Mutating a nanobody against an archaeal uL30 ribosomal protein

A glutamate sits on a strand of the target, its negative charge next door to a run of hydrophobic side chains, with helices and loops completing the site. The target is a UL30 family ribosomal protein from a Micrarchaeota archaeon, possibly a single domain of it, and the binder is a 113-residue nanobody. None of these binders has been made or assayed; every structure and binding effect is a prediction.

Target sequence: MLIAIIRVRGSIGVTHKVAETMKQLHLTRKNHCVVIEETETLKGMLQKVKDYVTWGELTEETNKKISAKGKQPYRLNPPKGGFKGSIKQPYPKGALGNRKEKINDLVNRML

Starting nanobody: DVQLQASGGGSVQAGGSLRLSCVASQNISNFLQVGWYRQVPGSQRERVALIFFENPDYAGSVEGRFTISRDNAKNSIYLQMNNLKPEDSAVYYCRALSENFYWGQGTQVTVSS

Numbering runs sequentially along each chain, not by an antibody scheme. That glutamate is target E37, and it starts out salt-bridged to nanobody R47 and R95. All mutations are in the nanobody. Each mutant is made from the parent sequence, the best design so far, and replaces it only if predicted to be better.

1. Do N55→Q, L97→F and F101→Y leave binding unchanged? In CDR2, N55 hydrogen-bonds to target T41; in CDR3, L97 rests on target I36 and F101 on target L2, V35 and I36. No, predicted binding drops steeply, and the mutant has no reliable placement. All three side chains grow, so crowding is plausible, but none can be singled out.

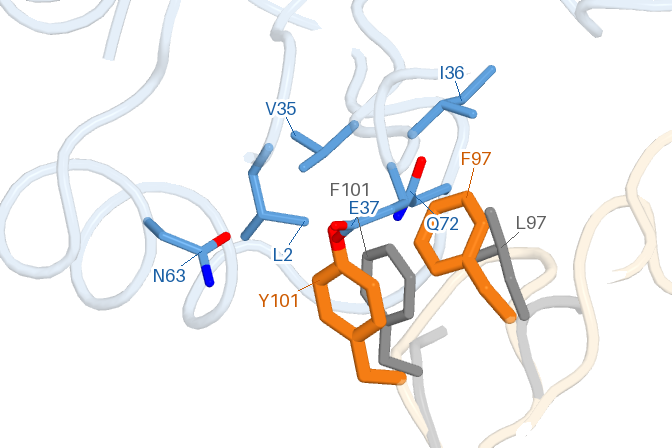
F101→Y and L97→F laid onto the parent's pose near target L2, V35 and I36, with old side chains gray, new ones orange and target residues blue. The close-ups each come from a single predicted structure, whose polar contacts are dashed; the discussion ignores those that don't recur across predictions.

2. What do L32→A, D57→Q and R95→L do to the interaction? L32 in CDR1 touches target H26, D57 in CDR2 grazes target T39 and E40, and R95 in CDR3 pairs with target E37. They loosen it in the model. The nanobody shifts, with A32 meeting target Q72 and Q57 hydrogen-bonding to target T39. L95 finds no steady partner and R47 also loses its salt bridge, probably a cost of leaving target E37 without either countercharge.

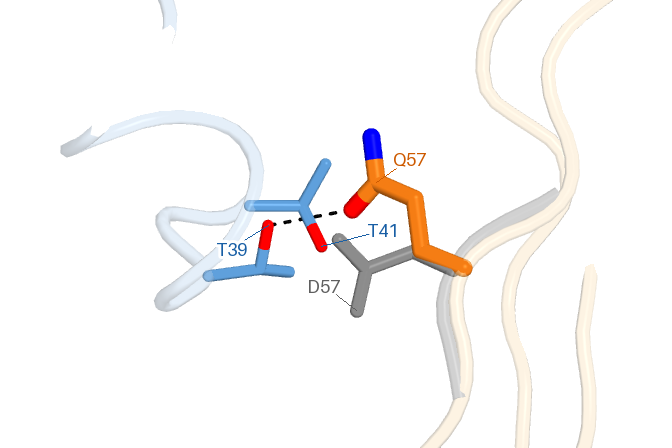
D57→Q beside target T39 and T41, with the old binder laid onto the new pose.

3. Are F52→R, D57→P and L97→P likely to improve, impair or maintain binding? F52 in CDR2 covers target I36, T41, L42 and M45, D57 skims target T39 and E40, and L97 touches target I36. They likely impair it severely, and no dependable pose emerges. A charge on a hydrophobic patch could be responsible, as could prolines distorting two loops.

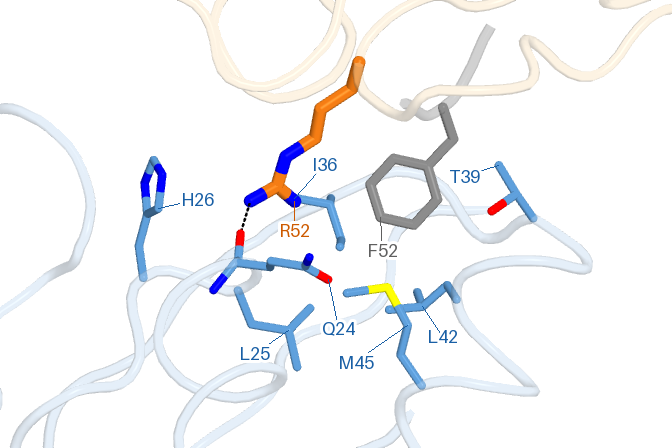
F52→R near target I36, L42 and M45.

4. Is binding the same after E99→K and F101→R? E99 in CDR3 lies against target K71 and makes a backbone-to-backbone hydrogen bond with target Q72, while F101 covers target L2, V35 and I36. No, computed binding falls sharply, leaving the pose uncertain. Lysine may repel target K71, and arginine seems a poor partner for three nonpolar side chains.

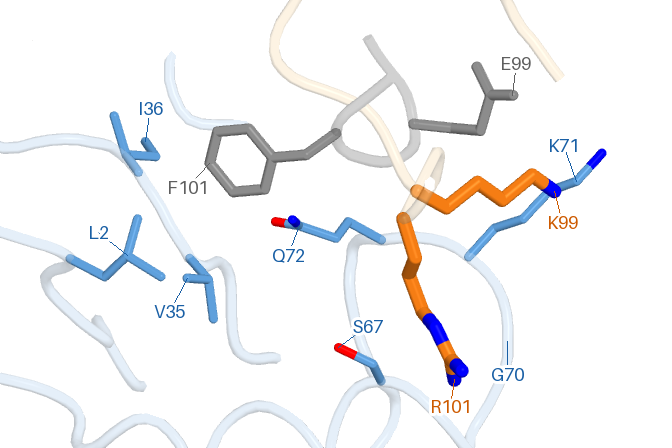
F101→R and E99→K laid onto the parent's pose near target L2, V35, K71 and Q72.

5. What does D57→E do to the interaction, given that D57 only brushes target T39 and E40? It is predicted to tighten it. E57 settles against both residues and hydrogen-bonds to the backbone of target E40, while F52 picks up target T39. The charge is the same, so the extra methylene probably gives the carboxylate the reach it needs. This mutant becomes the parent sequence.

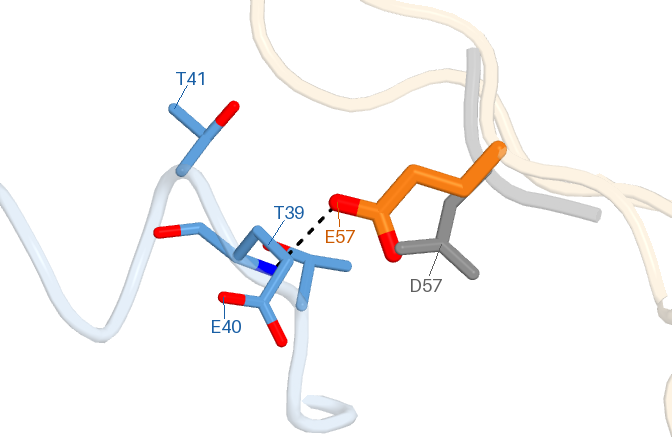
D57→E beside target T39, E40 and T41.

6. Should F53→V and E57→M improve, impair or maintain binding? F53 in CDR2 leans on target Q24 and M45, and E57 holds target T39 and E40. They are expected to impair it greatly, with no trustworthy pose. Methionine cannot replace the carboxylate's hydrogen bond, and valine may be too short to reach the target's helices.

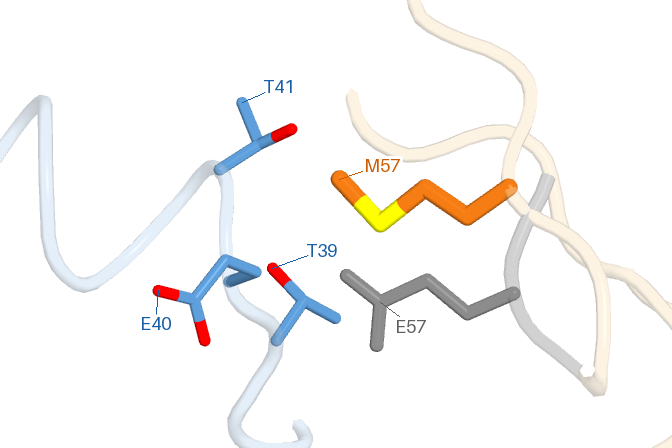
E57→M near target T39, E40 and T41.

7. Do Q33→H, L50→Y and E99→Y leave binding unchanged? Q33 in CDR1 touches target I36 and E37 and hydrogen-bonds to the latter's backbone. L50 in CDR2 also touches target E37, and E99 meets target K71 and Q72. No, predicted binding goes far down, and the nanobody cannot be placed with confidence. Two new rings may crowd target E37, though Y99 could share the blame.

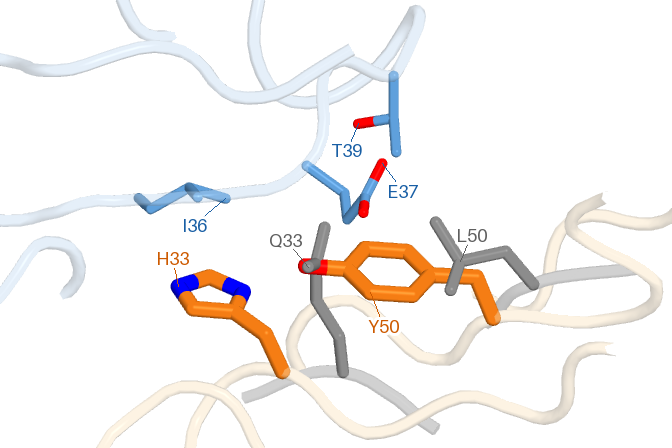
Q33→H and L50→Y near target I36, E37 and T39.

8. How do F53→Y and E99→Y affect the interaction? F53 contacts target Q24 and M45, and E99 contacts target K71 and the backbone of Q72. They loosen it greatly in the prediction. Y53 hydrogen-bonds to the backbone of target Q24 but leaves M45, while Y99 keeps target K71 but loses the bond to Q72. F101 also slips off target L2. The new polar contacts apparently cannot repay these losses.

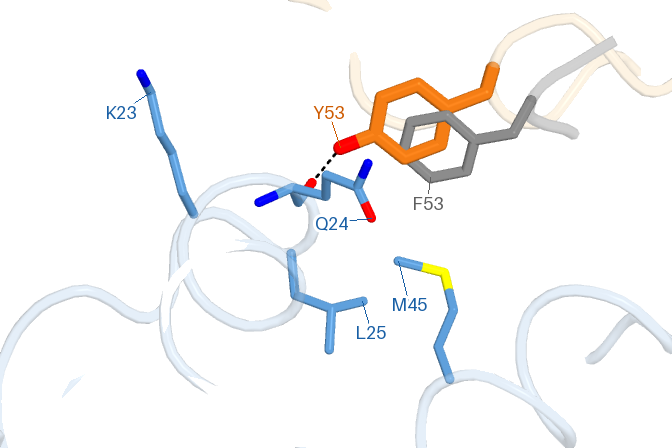
F53→Y near target Q24, L25 and M45.

9. Is F53→L alone, replacing the ring that rests on target Q24 and M45, likely to improve, impair or maintain binding? It likely maintains it. L53 touches the same two residues, which suggests that a nonpolar side chain of sufficient reach serves here without being aromatic. The parent sequence keeps F53.

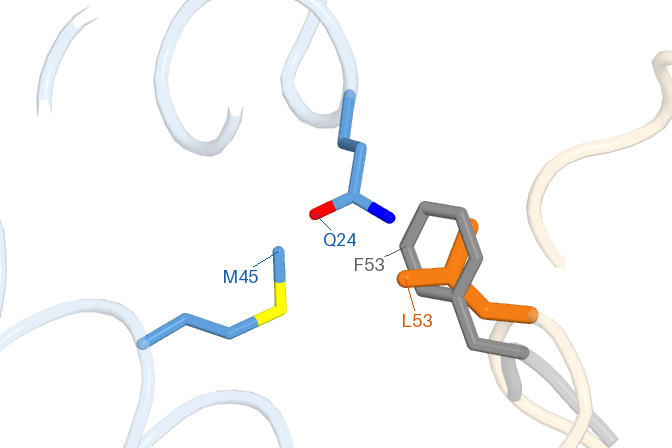
F53→L beside target Q24 and M45.

10. Does E57→L leave binding unchanged, when E57 lies on target T39 and E40 and bonds to the backbone of E40? No, modelled binding drops heavily, and no convincing pose remains. This single mutation isolates position 57. Leucine offers bulk but no hydrogen-bond acceptor, so the glutamate's polar tip probably matters at the start of this target helix.

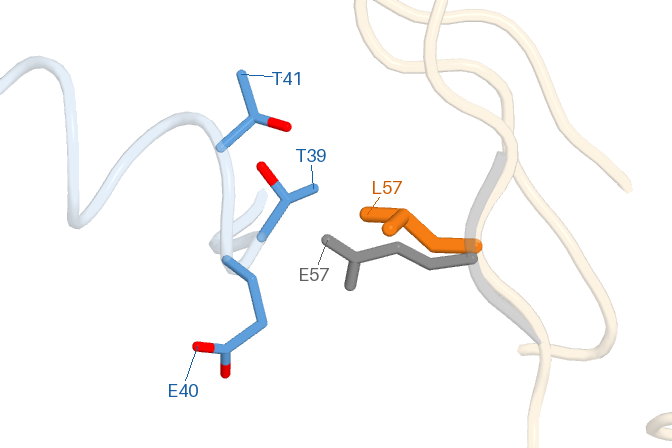
E57→L laid onto the parent's pose near target T39, E40 and T41.

11. What do R95→E and F101→A do to the interaction? R95 forms a salt bridge with target E37, and F101 sits on target L2, V35 and I36. They are predicted to loosen it drastically, leaving the placement unresolved. E95 would set like charges face to face and A101 would vacate a hydrophobic contact; either might be enough.

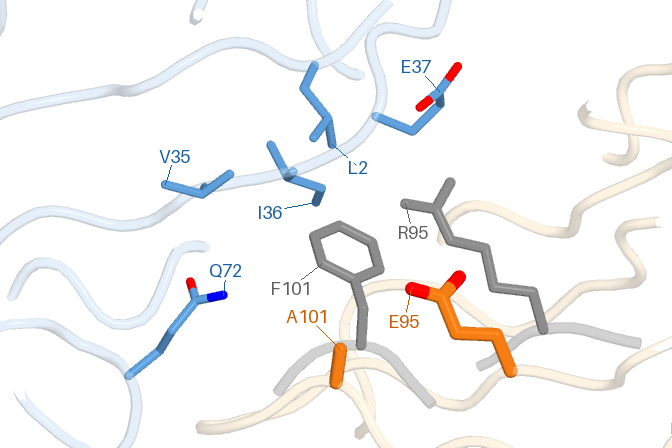
F101→A and R95→E near target L2, V35, I36 and E37.

12. Would F53→L, N55→D and L97→N improve, impair or maintain binding? F53 touches target Q24 and M45, N55 bonds to target T41, and L97 lies on target I36. They likely improve it. L53 keeps the old contacts, and D55 both bonds to and rests against target T41. N97 hydrogen-bonds to target Q72 and the backbone of target V35, and the S98 backbone joins in at Q72. Since F53→L alone is neutral, the gain probably involves one or both polar mutations. All three enter the parent sequence.

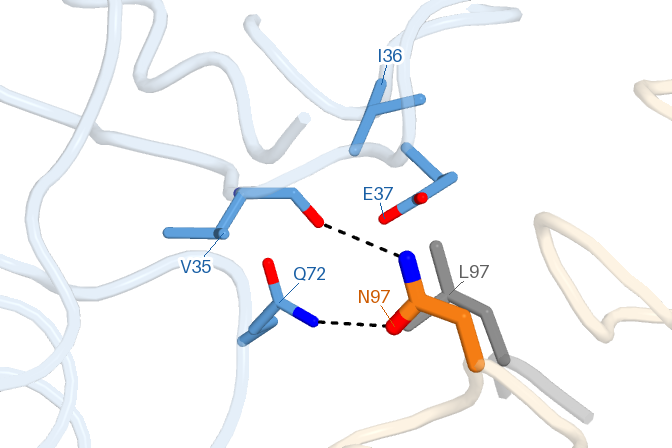
L97→N near target V35, I36 and Q72.

13. Is binding unchanged by F52→H and E57→Y? F52 covers target I36, T41, L42 and M45, while E57 touches target T39 and bonds to the backbone of E40. No, predicted binding is far weaker. H52 bonds to target T39 but gives up M45, and Y57 trades the bond to target E40 for bonds to T41. These seem poor substitutes, perhaps because a polar ring now faces the hydrophobic patch.

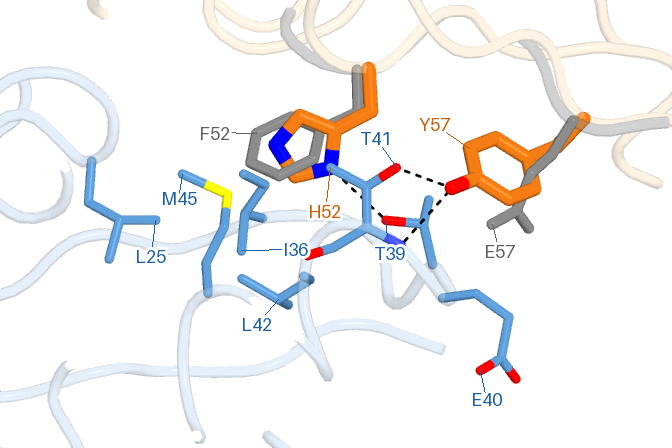
F52→H and E57→Y near target I36, T39, E40, T41 and M45.

14. How do L32→F, E57→T and S98→K change the interaction? L32 touches target H26, E57 holds target T39 and E40, and the S98 backbone in CDR3 bonds to target Q72. They loosen it in the model. F32 spreads over target L25, H26, V34 and I36, but T57 hardly reaches target T39 and K98 only grazes target Q72. The lost hydrogen bonds appear to outweigh the broader packing.

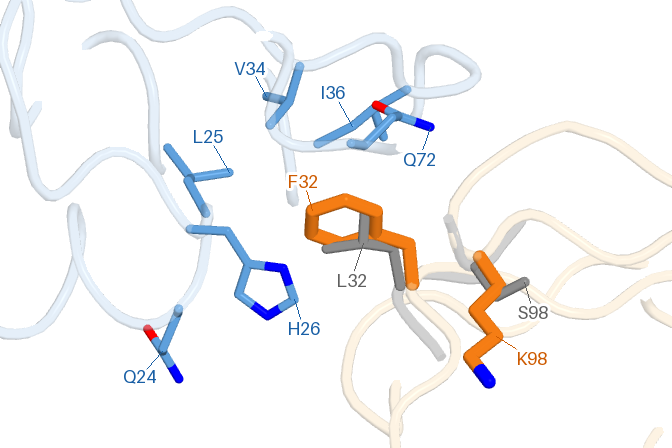
L32→F and S98→K near target L25, H26, V34, I36 and Q72.

15. Are N30→S, F52→Y and L53→P likely to improve, impair or maintain binding? N30 in CDR1 brushes target H26, F52 covers target I36, T41, L42 and M45, and L53 touches target Q24 and M45. They likely impair it. S30 stays marginal, Y52 loses target T41, and P53 swaps target Q24 for T41, which D55 no longer rests on. A poorer CDR2 fit is the plausible cause.

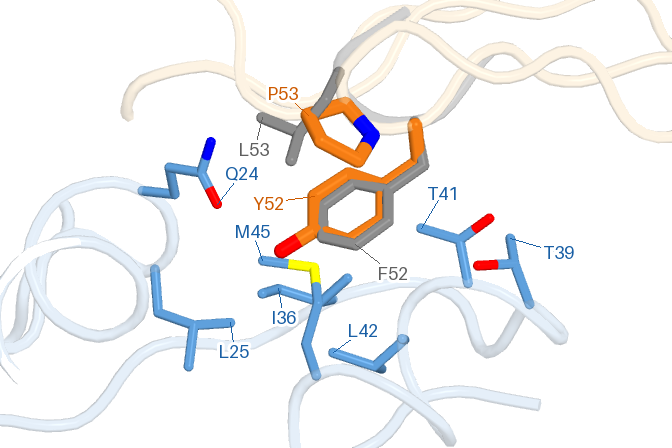
F52→Y and L53→P near target Q24, I36, T41, L42 and M45.

16. Do F52→M and E99→D leave binding unchanged? F52 lies across target I36, T41, L42 and M45, and E99 touches target K71 and bonds backbone to backbone with Q72. No, predicted binding goes up. Both keep their contacts, and D99 adds a salt bridge to target K71. In CDR1, N30 gains a backbone bond to target H26, and L32 reaches target L25 and I36. Flexible methionine may seat better, or the shorter acid may align better with the lysine. Both mutations join the parent sequence.

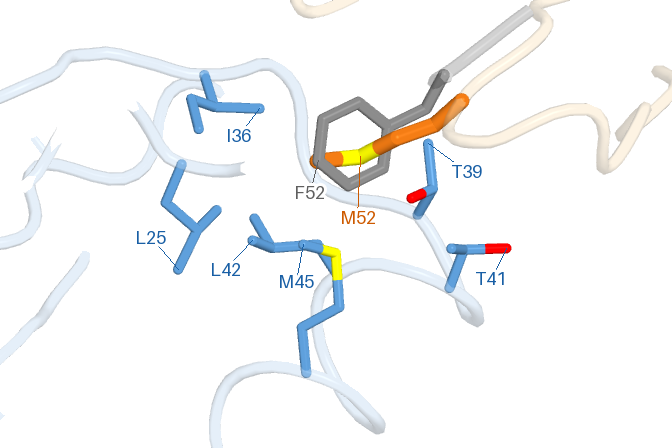
F52→M near target I36, T41, L42 and M45.

17. What do E57→M, N97→V and S98→T do to the interaction? E57 bonds to the backbone of target E40, N97 to target V35 and Q72, and S98 to target Q72. They loosen it greatly in the prediction. T98 keeps its bond, but M57 merely rests on target T39 and V97 scarcely meets either partner. Removing the polar tips at 57 and 97 is the probable cost.

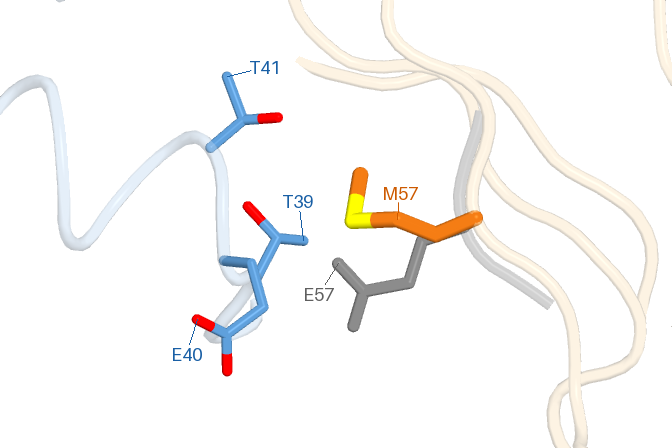
E57→M beside target T39, E40 and T41.

18. Should M52→N and D99→W improve, impair or maintain binding? M52 covers target I36, T41, L42 and M45, and D99 pairs with target K71 and bonds to the backbone of Q72. They are expected to impair it severely, and no credible pose is found. Asparagine is short and polar for that patch, and tryptophan cannot form the salt bridge.

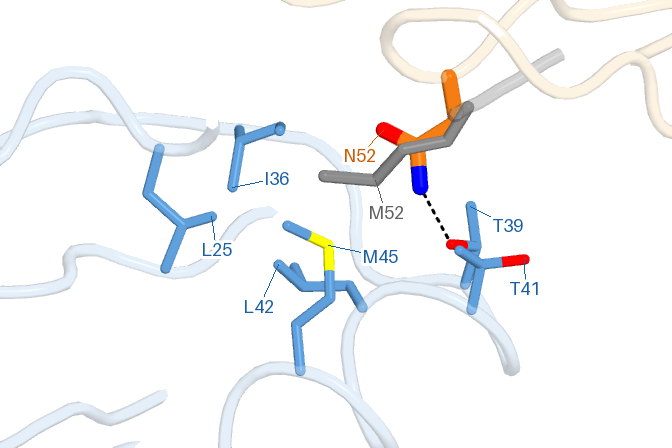
M52→N near target I36, L42 and M45.

The best design is mutant 16, which carries F52→M, F53→L, N55→D, D57→E, L97→N and E99→D. It has a confidently modelled interface and is predicted to bind far better than the start.

Final nanobody: DVQLQASGGGSVQAGGSLRLSCVASQNISNFLQVGWYRQVPGSQRERVALIMLEDPEYAGSVEGRFTISRDNAKNSIYLQMNNLKPEDSAVYYCRANSDNFYWGQGTQVTVSS

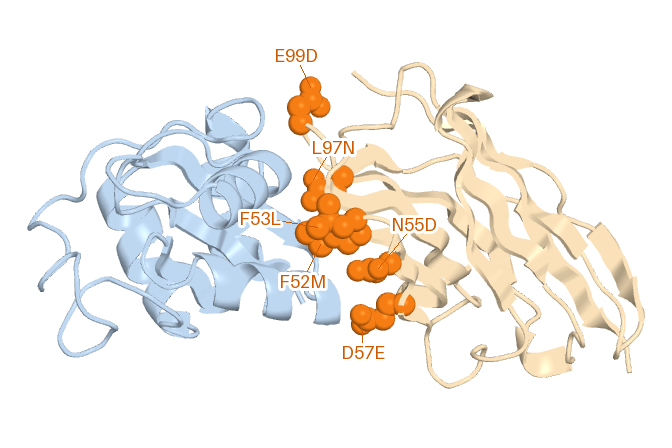
The whole final complex, with the target pale blue, the binder pale orange and side chains that differ from the start as orange spheres.

What does this target want from a binder? The predictions favor arginines at 47 and 95 to pair with target E37, with Q33 bonding to its backbone. They favor nonpolar side chains on the hydrophobic surfaces: methionine or phenylalanine at 52 over target I36, L42 and M45, leucine or phenylalanine at 53, leucine at 32, and phenylalanine at 101 on target L2 and V35.

Around that core they favor well-placed polar groups. The clearest is glutamate at 57, reaching the backbone of target E40. Aspartate at 55 for target T41, asparagine at 97 for target V35 and Q72, and aspartate at 99 for target K71 are supported only as parts of combinations.

The predictions disfavor leucine at 57 and, on evidence from mutants with several changes, other uncharged residues there, polar or charged residues at 52 and 101, lysine or large rings at 99, prolines in the contact loops, and loss of the positive charge at 95.